Side-chain changes in an antibody Fv against a Copia-like domain protein

The target is a retrotransposon Copia-like N-terminal domain-containing protein from Macleaya cordata, possibly a single domain of it: MDFQNCAVRVDPLTGSNHSTWKRQITLQLGLLDFDFVLTEARPVVPTAESTDVEKATFKKWEKINKLCMMVIRGSIHETISGGIPETTTAKELFELINKQFMGTVHSRQYNLLPH

The starting Fv: VH: EVQLVESGGGLVQPGGSLRLSCAASGFNFIFFTMNWVRQAPGKGLEWVGEIRSFVDDYTTHYAESVKGRFTISRDDSKNSLYLQMNSLKTEDTAVYYCARTLKRLGPSPYAGLYGFPWGQGTTVTVSS VL: DIVMTQTPLSLSVTPGQPASISCKSSQSLVDKFGITDLNWVLQKPGQSPQRLIYEASNRDSGVPDRFSGSGSGTDFTLKISRVEAEDVGVYYCMQTLELLTFGQGTKLEIK

The two are predicted to dock like this:
């Protein structure tokens, strides 16, 4: 997404811009009111005895969670997107990317050293 | 830049059908509620209907004046909004606009940040 | 259905003079987050509509500060402190609390 078409510009994630991307994607999700799925646990899965409100709340959470995962994945440069595992929650996906690209940046620094 | 471009307007006889399209670009179409609004010659703005986003199961709502005759649909993969108009009446003669809204999910100040973009309109004339 | 009622429906103003447009809704426009979902839209001659005011009192980007919105609940006012020739057009109040509903419009002319 470019800045003119969304309140927040998000540069595609590459091996070299994780810190910038993380700030940008977090702000974009916050302005969409989607960011709570990154910090809050998945609600308890409803049962037949759950109230209609509890069932509706979980259903809405599932949809926002799925949209968050699509936004996050769509912000990843296509050359690296295939290396990012599938997850069931946006929180899990976000944490996995942050951990993986912290290591990628770290590994790149070490790869400049003689073996 | 956000752009909404309506097409498919034209001249049609009463009882006929017409399909309007709205091509969206420059924003993430899948997150937004899309609306059709019309304006008869010399008259005010009249909301026609909406289709909500994936979060709300693509639920549609219609003005009473068009209910049962008009169908709104969207194709998120093509960033396109559609209006199928059947059983057209002379009172359906208008300029038809598409407009983007965002259904509020929380207290964020999104209205000012995302604006309220409109297309340029497409003209539908229903006459014998 | 929320009904929006504008007064006056037509307004003729000497350049440099103030203008005031009233809008009343059939029910409160305050949503569950405490936000007032009332907007003012201007349609200039030959143009598509464009929003001037959102959330009752906030100006959109590029809207001159001579435009101000006020009100709460069901009673709203758009004021233009000094009308200019470029302000001619039809002004609509519009609610976004439940679907979209427009007032009848107020045609502003220069006399």
């Amino acid at each position: 997404m470019d800045f003119q078409n969304c309140a927040v510009r998000v540069d595609p994630l590459t091996g070299s811009n994780h810190s910038t991307w993380k700030r940008q994607i977090t702000l974009q999700l916050g302005l969409l009111d989607f960011d709570f799925v990154l910090t809050e646990a998945r609600p308890v899965v409803p049962t037949a005895e759950s109230t209609d409100v509890e069932k509706a709340t979980f259903k809405k959470w599932e949809k926002i969670n799925k949209l968050c995962m699509m936004v996050i994945r769509g912000s990843i440069h296509e050359t690296i997107s295939g290396g990012i595992p599938e997850t069931t929650t946006a929180k899990e996906l976000f944490e996995l990317i942050n951990k993986q690209f912290m290591g990628t940046v770290h590994s790149r620094q070490y790869n400049l050293l003689p073996h | 830049e956000v752009q909404l471009v309506e097409s498919g307007g034209g001249l049609v006889q009463p009882g006929g059908s017409l399909r309007l399209s709205c091509a969206a670009s420059g924003f993430n179409f899948i997150f937004f509620t899309m609306n059709w609004v019309r304006q008869a010659p010399g008259k005010g703005l009249e909301w026609v209907g909406e289709i909500r986003s994936f979060v709300d199961d693509y639920t549609t709502h219609y003005a009473e004046s068009v209910k049962g005759r008009f169908t709104i649909s969207r194709d998120d993969s093509k960033n396109s909004l559609y209006l199928q108009m059947n059983s057209l009446k002379t009172e359906d003669t208008a300029v038809y606009y598409c407009a983007r809204t965002l259904k509020r999910l929380g207290p964020s100040p999104y209205a000012g940040l995302y604006g309220f973009p409109w297309g340029q309109g497409t003209t539908v004339t229903v006459s014998s | 259905d929320i009904v929006m009622t504008q007064t006056p429906l037509s307004l003729s103003v000497t350049p440099g003079q103030p203008a005031s447009i009233s809008c009343k809704s059939s029910q409160s426009l305050v949503d569950k987050f405490g936000i007032t979902d009332l907007n003012w839209v201007l349609q200039k001659p030959g143009q598509s509509p464009q929003r001037l005011i959102y959330e009752a009192s906030n100006r959109d980007s590029g809207v001159p500060d001579r435009f101000s919105g006020s009100g709460s609940g069901t009673d709203f006012t758009l004021k233009i402190s000094r009308v200019e020739a470029e302000d001619v057009g039809v002004y609509y109040c519009m609610q976004t609390l439940e679907l979209l509903t427009f007032g009848q419009g107020t045609k502003l002319e220069i006399k």

The site is largely helical. Target Leu31, Leu32, Phe34, Ile64 and Leu67 provide a hydrophobic surface, with the loop residue Asp33 and the basic Lys60 and Lys63 alongside, and a loop around Asn5 and Cys6 also takes part. Binder residues are marked heavy or light, and numbering is sequential along each chain. All structures and binding outcomes here are computed, and none is measured. Each variant is made from, and compared with, the best design so far, called the incumbent.

1. Q: What does heavy p.Leu105Val, in CDR-H3, do to the starting design?
A: It gives a far better predicted binder, which becomes the incumbent. The leucine rests against target Phe34 alone, whereas the valine meets Asp33, Phe34, Lys60 and Ile64 and hydrogen-bonds to Asp33 through its backbone. Heavy Arg100 gains a hydrogen bond to the target Gln4 backbone, and heavy Ser108 settles against target Gly30 and Asp33, though heavy Phe31 leaves target Val71. The shorter side chain probably lets the loop sit closer.

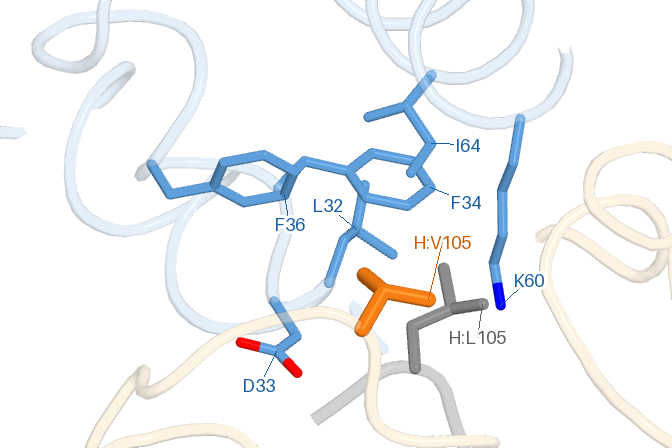
Heavy p.Leu105Val, with the old side chain in gray, the new in orange and target residues including Asp33, Phe34, Lys60 and Ile64 in blue. The close-ups each come from a single predicted structure, whose polar contacts are dashed; only those that persist from model to model count as bonds in the text.

2. Q: How does heavy p.Tyr110Gly, further along CDR-H3, fare?
A: The change is predicted to be harmful and is dropped. The tyrosine covers target Leu27, Gly30 and Leu31, while glycine only grazes Leu31. The pose shifts, bringing heavy Ile30 and Phe31 onto target Leu67 and Val71 but breaking contacts with target Gln4 and Asn5. Losing the ring likely removes a hydrophobic support and loosens the loop.

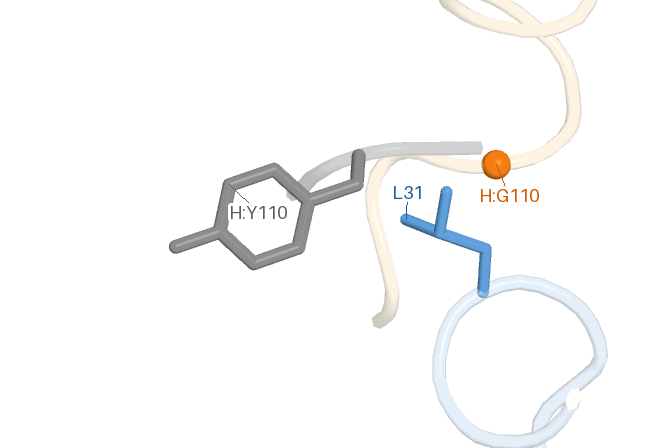
Heavy p.Tyr110Gly beside target Leu31, with the old binder superimposed on the new pose.

3. Q: What follows from light p.Ser61Asp in CDR-L2?
A: It is predicted to be harmless but no real help, so the incumbent stays. The serine has no consistent target contact, and the aspartate merely brushes target Met1 and Asp2. The position seems too peripheral to matter much.

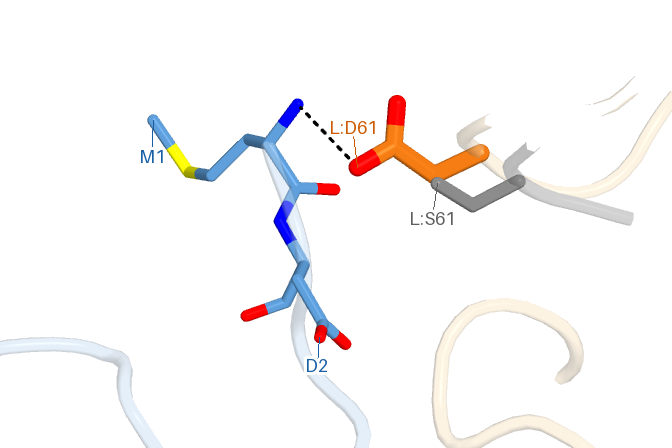
Light p.Ser61Asp with target Met1 and Asp2.

4. Q: What happens when heavy p.Phe27Tyr in CDR-H1 joins heavy p.Gly106Gln in CDR-H3?
A: The variant is expected to be a much weaker binder and is set aside. In the incumbent, heavy Phe27 lies against target Asn5, and the heavy Gly106 backbone hydrogen-bonds to target Asp33. The variant cannot be placed reliably, so its contacts are unknown. Replacing glycine may strain or crowd the loop, but neither change is tested alone.

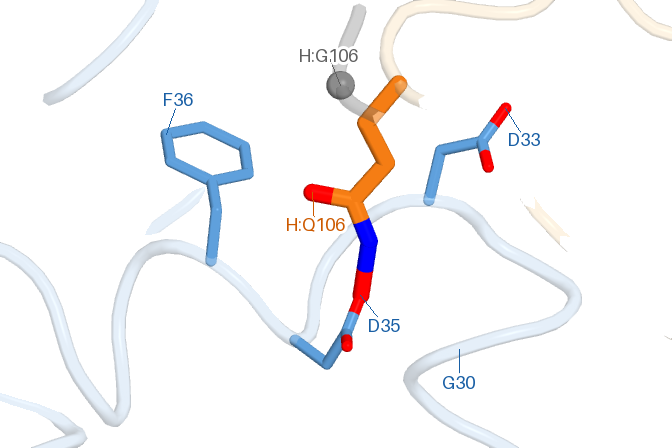
Heavy p.Gly106Gln with target Gly30, Asp33, Asp35 and Phe36.

5. Q: What is the effect of heavy p.Phe31Leu in CDR-H1 together with heavy p.Tyr110Leu?
A: The pair is predicted to be very harmful, and neither is kept. Heavy Phe31 spans target Leu32, Phe34 and Leu67, but its replacement reaches only Phe34. Heavy Leu110 retains the tyrosine's partners, target Leu27, Gly30 and Leu31. Nearby, heavy Leu113 loses target Leu31, and heavy Tyr114 loses target Leu32. Aromatic rings may fill this surface better than leucines do, although the cost cannot be divided between the changes.

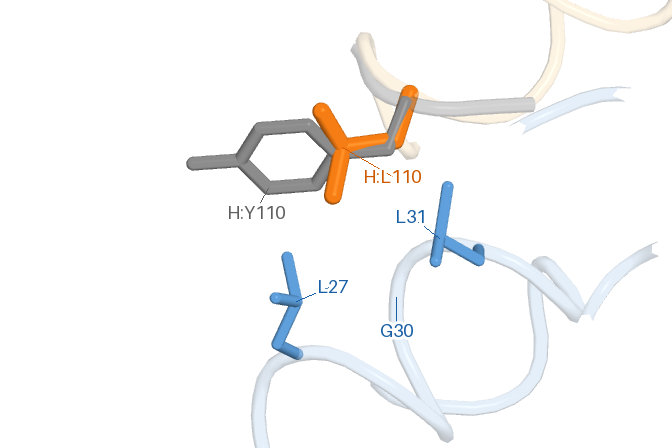
Heavy p.Tyr110Leu with target Leu27, Gly30 and Leu31.

6. Q: How do the adjacent charges of heavy p.Val105Asp and p.Gly106Arg compare with the incumbent?
A: They make a poorer predicted binder and are not carried forward. Heavy Asp105 keeps the backbone hydrogen bond to target Asp33, but gives up the valine's packing and brings two negative charges together. Heavy Arg106 trades glycine's bond to target Asp33 for contact with Phe36 and a salt bridge to Glu40. Heavy Arg104 also gains hydrogen bonds to the target backbone. Lost packing and charge repulsion plausibly outweigh these gains.

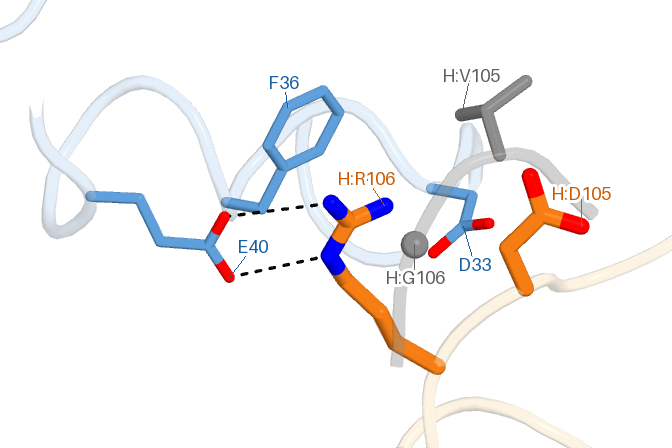
Heavy p.Val105Asp and p.Gly106Arg with target Asp33, Phe36 and Glu40, the old binder overlaid on the new pose.

7. Q: What about heavy p.Phe54Glu in CDR-H2 with heavy p.Arg100Asp in CDR-H3?
A: A far weaker binder is expected, so the incumbent stands. Heavy Phe54 lies on target Lys63 and Leu67, whereas glutamate scarcely reaches Lys63 despite its opposite charge. Heavy Asp100 loses the arginine's hydrogen bond to the target Gln4 backbone and finds no lasting partner. The pose moves as well. Either loss, or both, could be responsible.

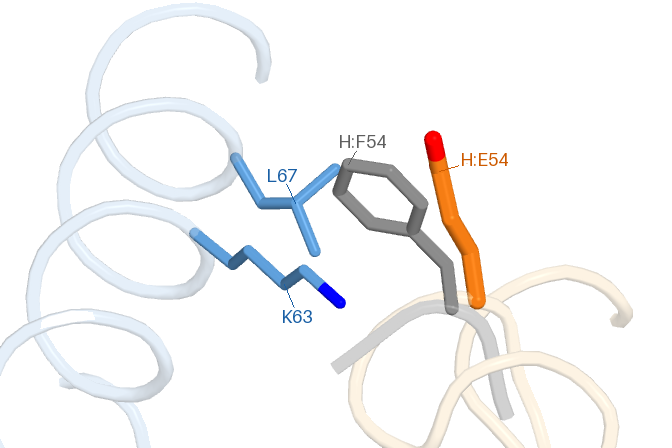
Heavy p.Phe54Glu with target Lys63 and Leu67.

8. Q: Where does the combination of heavy p.Val105Thr and p.Gly106Glu rank?
A: It is a much poorer predicted binder and is discarded. Both incumbent residues hydrogen-bond to target Asp33 through their backbones, and the valine also fits against Phe34, Lys60 and Ile64. No dependable pose emerges for the variant. Threonine adds polarity at a hydrophobic contact and glutamate might repel target Asp33, but these are inferences from chemistry alone.

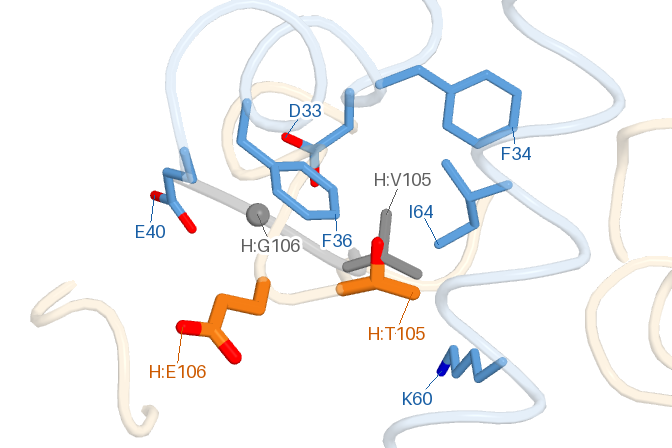
Heavy p.Val105Thr and p.Gly106Glu overlaid on the incumbent's pose, with target Asp33, Phe34, Phe36, Glu40, Lys60 and Ile64.

9. Q: What does heavy p.Ala111Lys do in CDR-H3?
A: It is predicted to be harmful, and alanine stays. Both side chains sit against target Asp33, and the lysine forms no salt bridge with it. The contacts do not explain the decline.

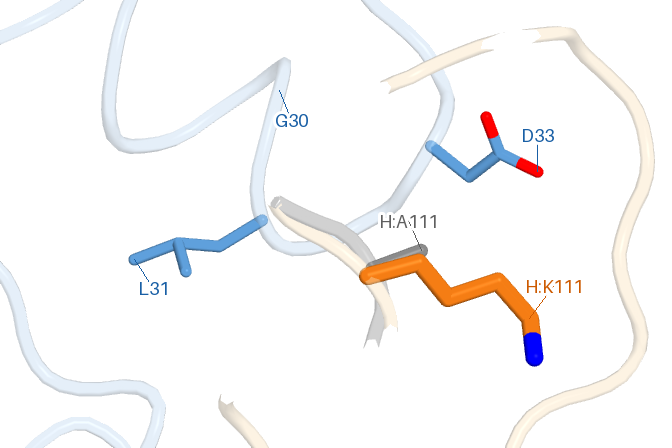
Heavy p.Ala111Lys with target Gly30, Leu31 and Asp33.

10. Q: How does the design respond to heavy p.Ser108His in the same loop?
A: It is expected to be a far weaker binder, so serine is retained. Heavy Ser108 nestles against target Gly30 and Asp33, hydrogen-bonding to the Gly30 backbone and, through its own backbone, to Asp33. With histidine, the binding pose is too uncertain to read. The ring is probably too bulky for so close an approach.

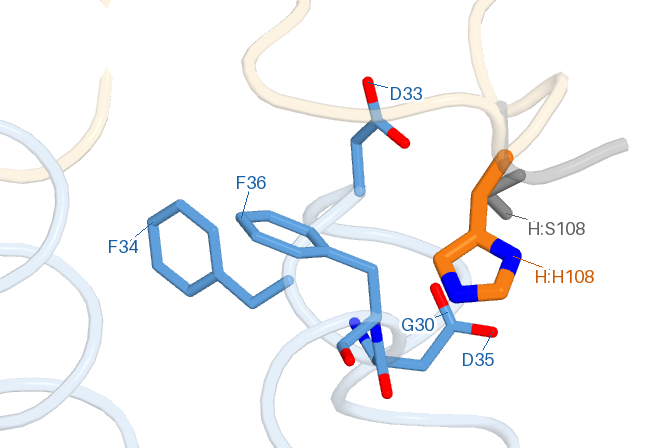
Heavy p.Ser108His overlaid on the incumbent's pose, with target Gly30, Asp33, Phe34, Asp35 and Phe36.

11. Q: What comes of heavy p.Asp56Asn in CDR-H2 plus heavy p.Tyr110Pro?
A: Together they are predicted to be very harmful and are left behind. In the incumbent, heavy Asp56 forms a salt bridge with target Lys60, and heavy Tyr110 covers target Leu27, Gly30 and Leu31. The variant has no trustworthy pose. Asparagine removes the charge, while proline removes the aromatic ring and restricts the backbone, so both could contribute.

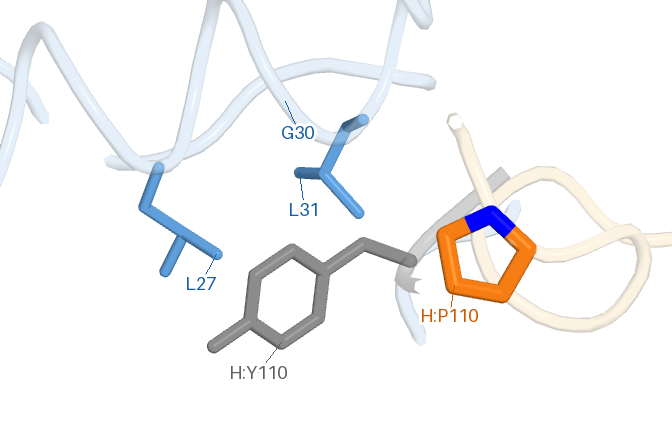
Heavy p.Tyr110Pro overlaid on the incumbent's pose, with target Leu27, Gly30 and Leu31.

12. Q: How do heavy p.Phe54Tyr and p.Val105Ile fare together?
A: The result is a far poorer predicted binder, and the incumbent remains. Heavy Tyr54 keeps the phenylalanine's contacts with target Lys63 and Leu67. Heavy Ile105 still meets target Asp33 and Phe34, but loses Lys60, Ile64 and the backbone hydrogen bond. Heavy Ser108 and Tyr110 also lose packing against target Gly30, and the tyrosine leaves target Leu27. This suggests that isoleucine's extra carbon unseats the loop, though the change is not isolated.

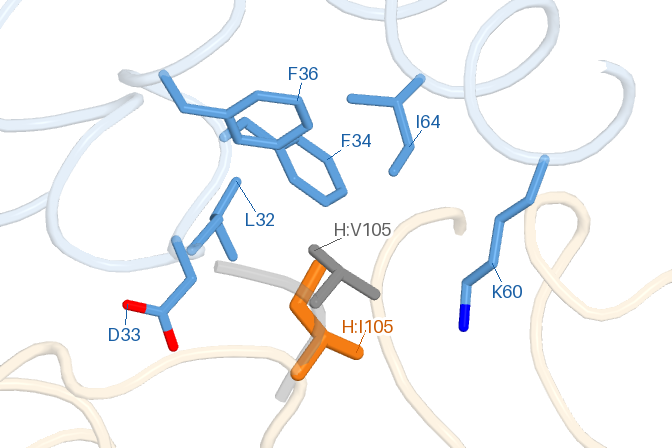
Heavy p.Val105Ile with target Leu32, Asp33, Phe34, Phe36, Lys60 and Ile64.

13. Q: What is the outcome of heavy p.Phe32Leu in CDR-H1?
A: The variant is expected to be a weaker binder and is not adopted. Heavy Phe32 touches target Cys6, whereas leucine makes no persistent contact. Heavy Phe27 loses target Asn5, and heavy Tyr114 loses target Cys6 and Leu32. New contacts elsewhere, with target Leu32 and Phe36, apparently do not compensate. The ring may help hold its neighbours in place.

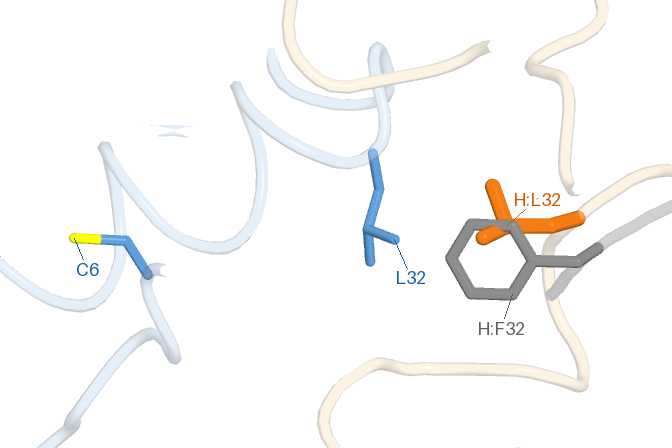
Heavy p.Phe32Leu with target Cys6 and Leu32.

14. Q: What happens when heavy p.Phe54Tyr is paired with heavy p.Tyr114Leu in CDR-H3?
A: The pair is predicted to be helpful, and this variant becomes the incumbent. Heavy Tyr54 again preserves contact with target Lys63 and Leu67. Heavy Leu114 keeps target Cys6 and Leu31, but gives up packing against Leu32 and the tyrosine's hydrogen bonds to the target backbone. Heavy Val105 gains target Phe36, as it also does in several poorer variants. The contacts therefore leave the gain unexplained, and neither change can take sole credit. Since heavy Tyr54 is tolerated here, isoleucine is the likelier problem in variant 12.

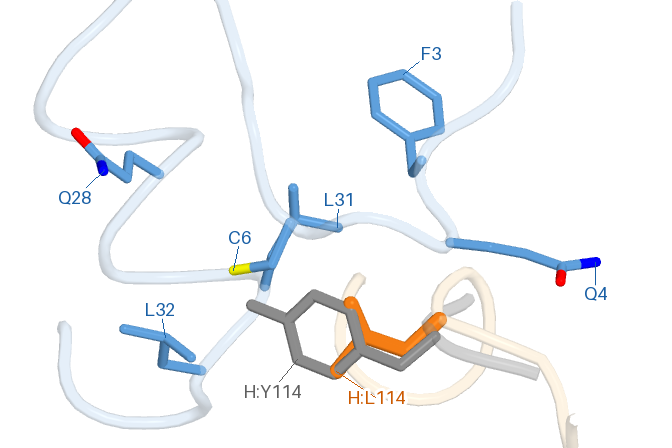
Heavy p.Tyr114Leu with target Phe3, Gln4, Cys6, Gln28, Leu31 and Leu32.

The best design overall is variant 14, which carries heavy p.Phe54Tyr, p.Leu105Val and p.Tyr114Leu. It is expected to be a far stronger binder than the start, and its interface is modelled with moderate confidence.

Its sequence: VH: EVQLVESGGGLVQPGGSLRLSCAASGFNFIFFTMNWVRQAPGKGLEWVGEIRSYVDDYTTHYAESVKGRFTISRDDSKNSLYLQMNSLKTEDTAVYYCARTLKRVGPSPYAGLLGFPWGQGTTVTVSS VL: DIVMTQTPLSLSVTPGQPASISCKSSQSLVDKFGITDLNWVLQKPGQSPQRLIYEASNRDSGVPDRFSGSGSGTDFTLKISRVEAEDVGVYYCMQTLELLTFGQGTKLEIK

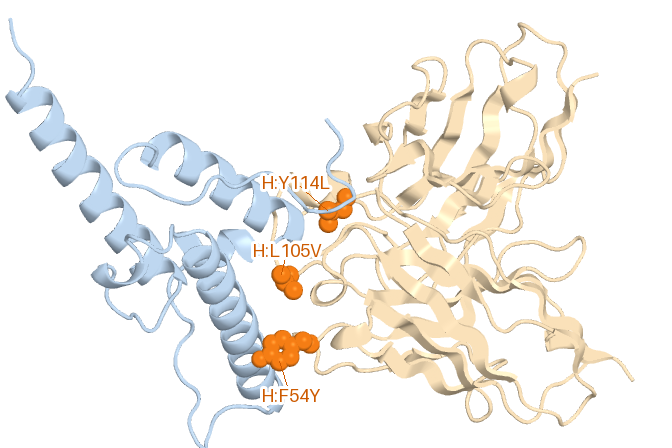
The whole final complex, with the target in pale blue, the binder in pale orange and the side chains that differ from the start as orange spheres.

The predictions favor a heavy-chain interface with CDR-H3 fitted closely around target Asp33. That means a compact valine at heavy 105, small residues at heavy 108 and 111 (serine and alanine) and probably glycine at heavy 106. Aromatic rings appear preferred at heavy 110 over target Leu27 and Leu31, and at heavy 32 beside target Cys6. Paired changes suggest the same at heavy 31 and 54, near target Leu67, while leucine suffices at heavy 114. The final model also has heavy Asp56, Asp57 and Arg104 in salt bridges with target Lys60, Lys63 and Asp33 respectively, and heavy Arg100 hydrogen-bonded to the target Gln4 backbone.

The predictions argue against adding bulk or charge to the tightly fitted part of CDR-H3, against removing the rings at heavy 32 and 110, and against sacrificing hydrophobic packing merely to place a charge near its opposite.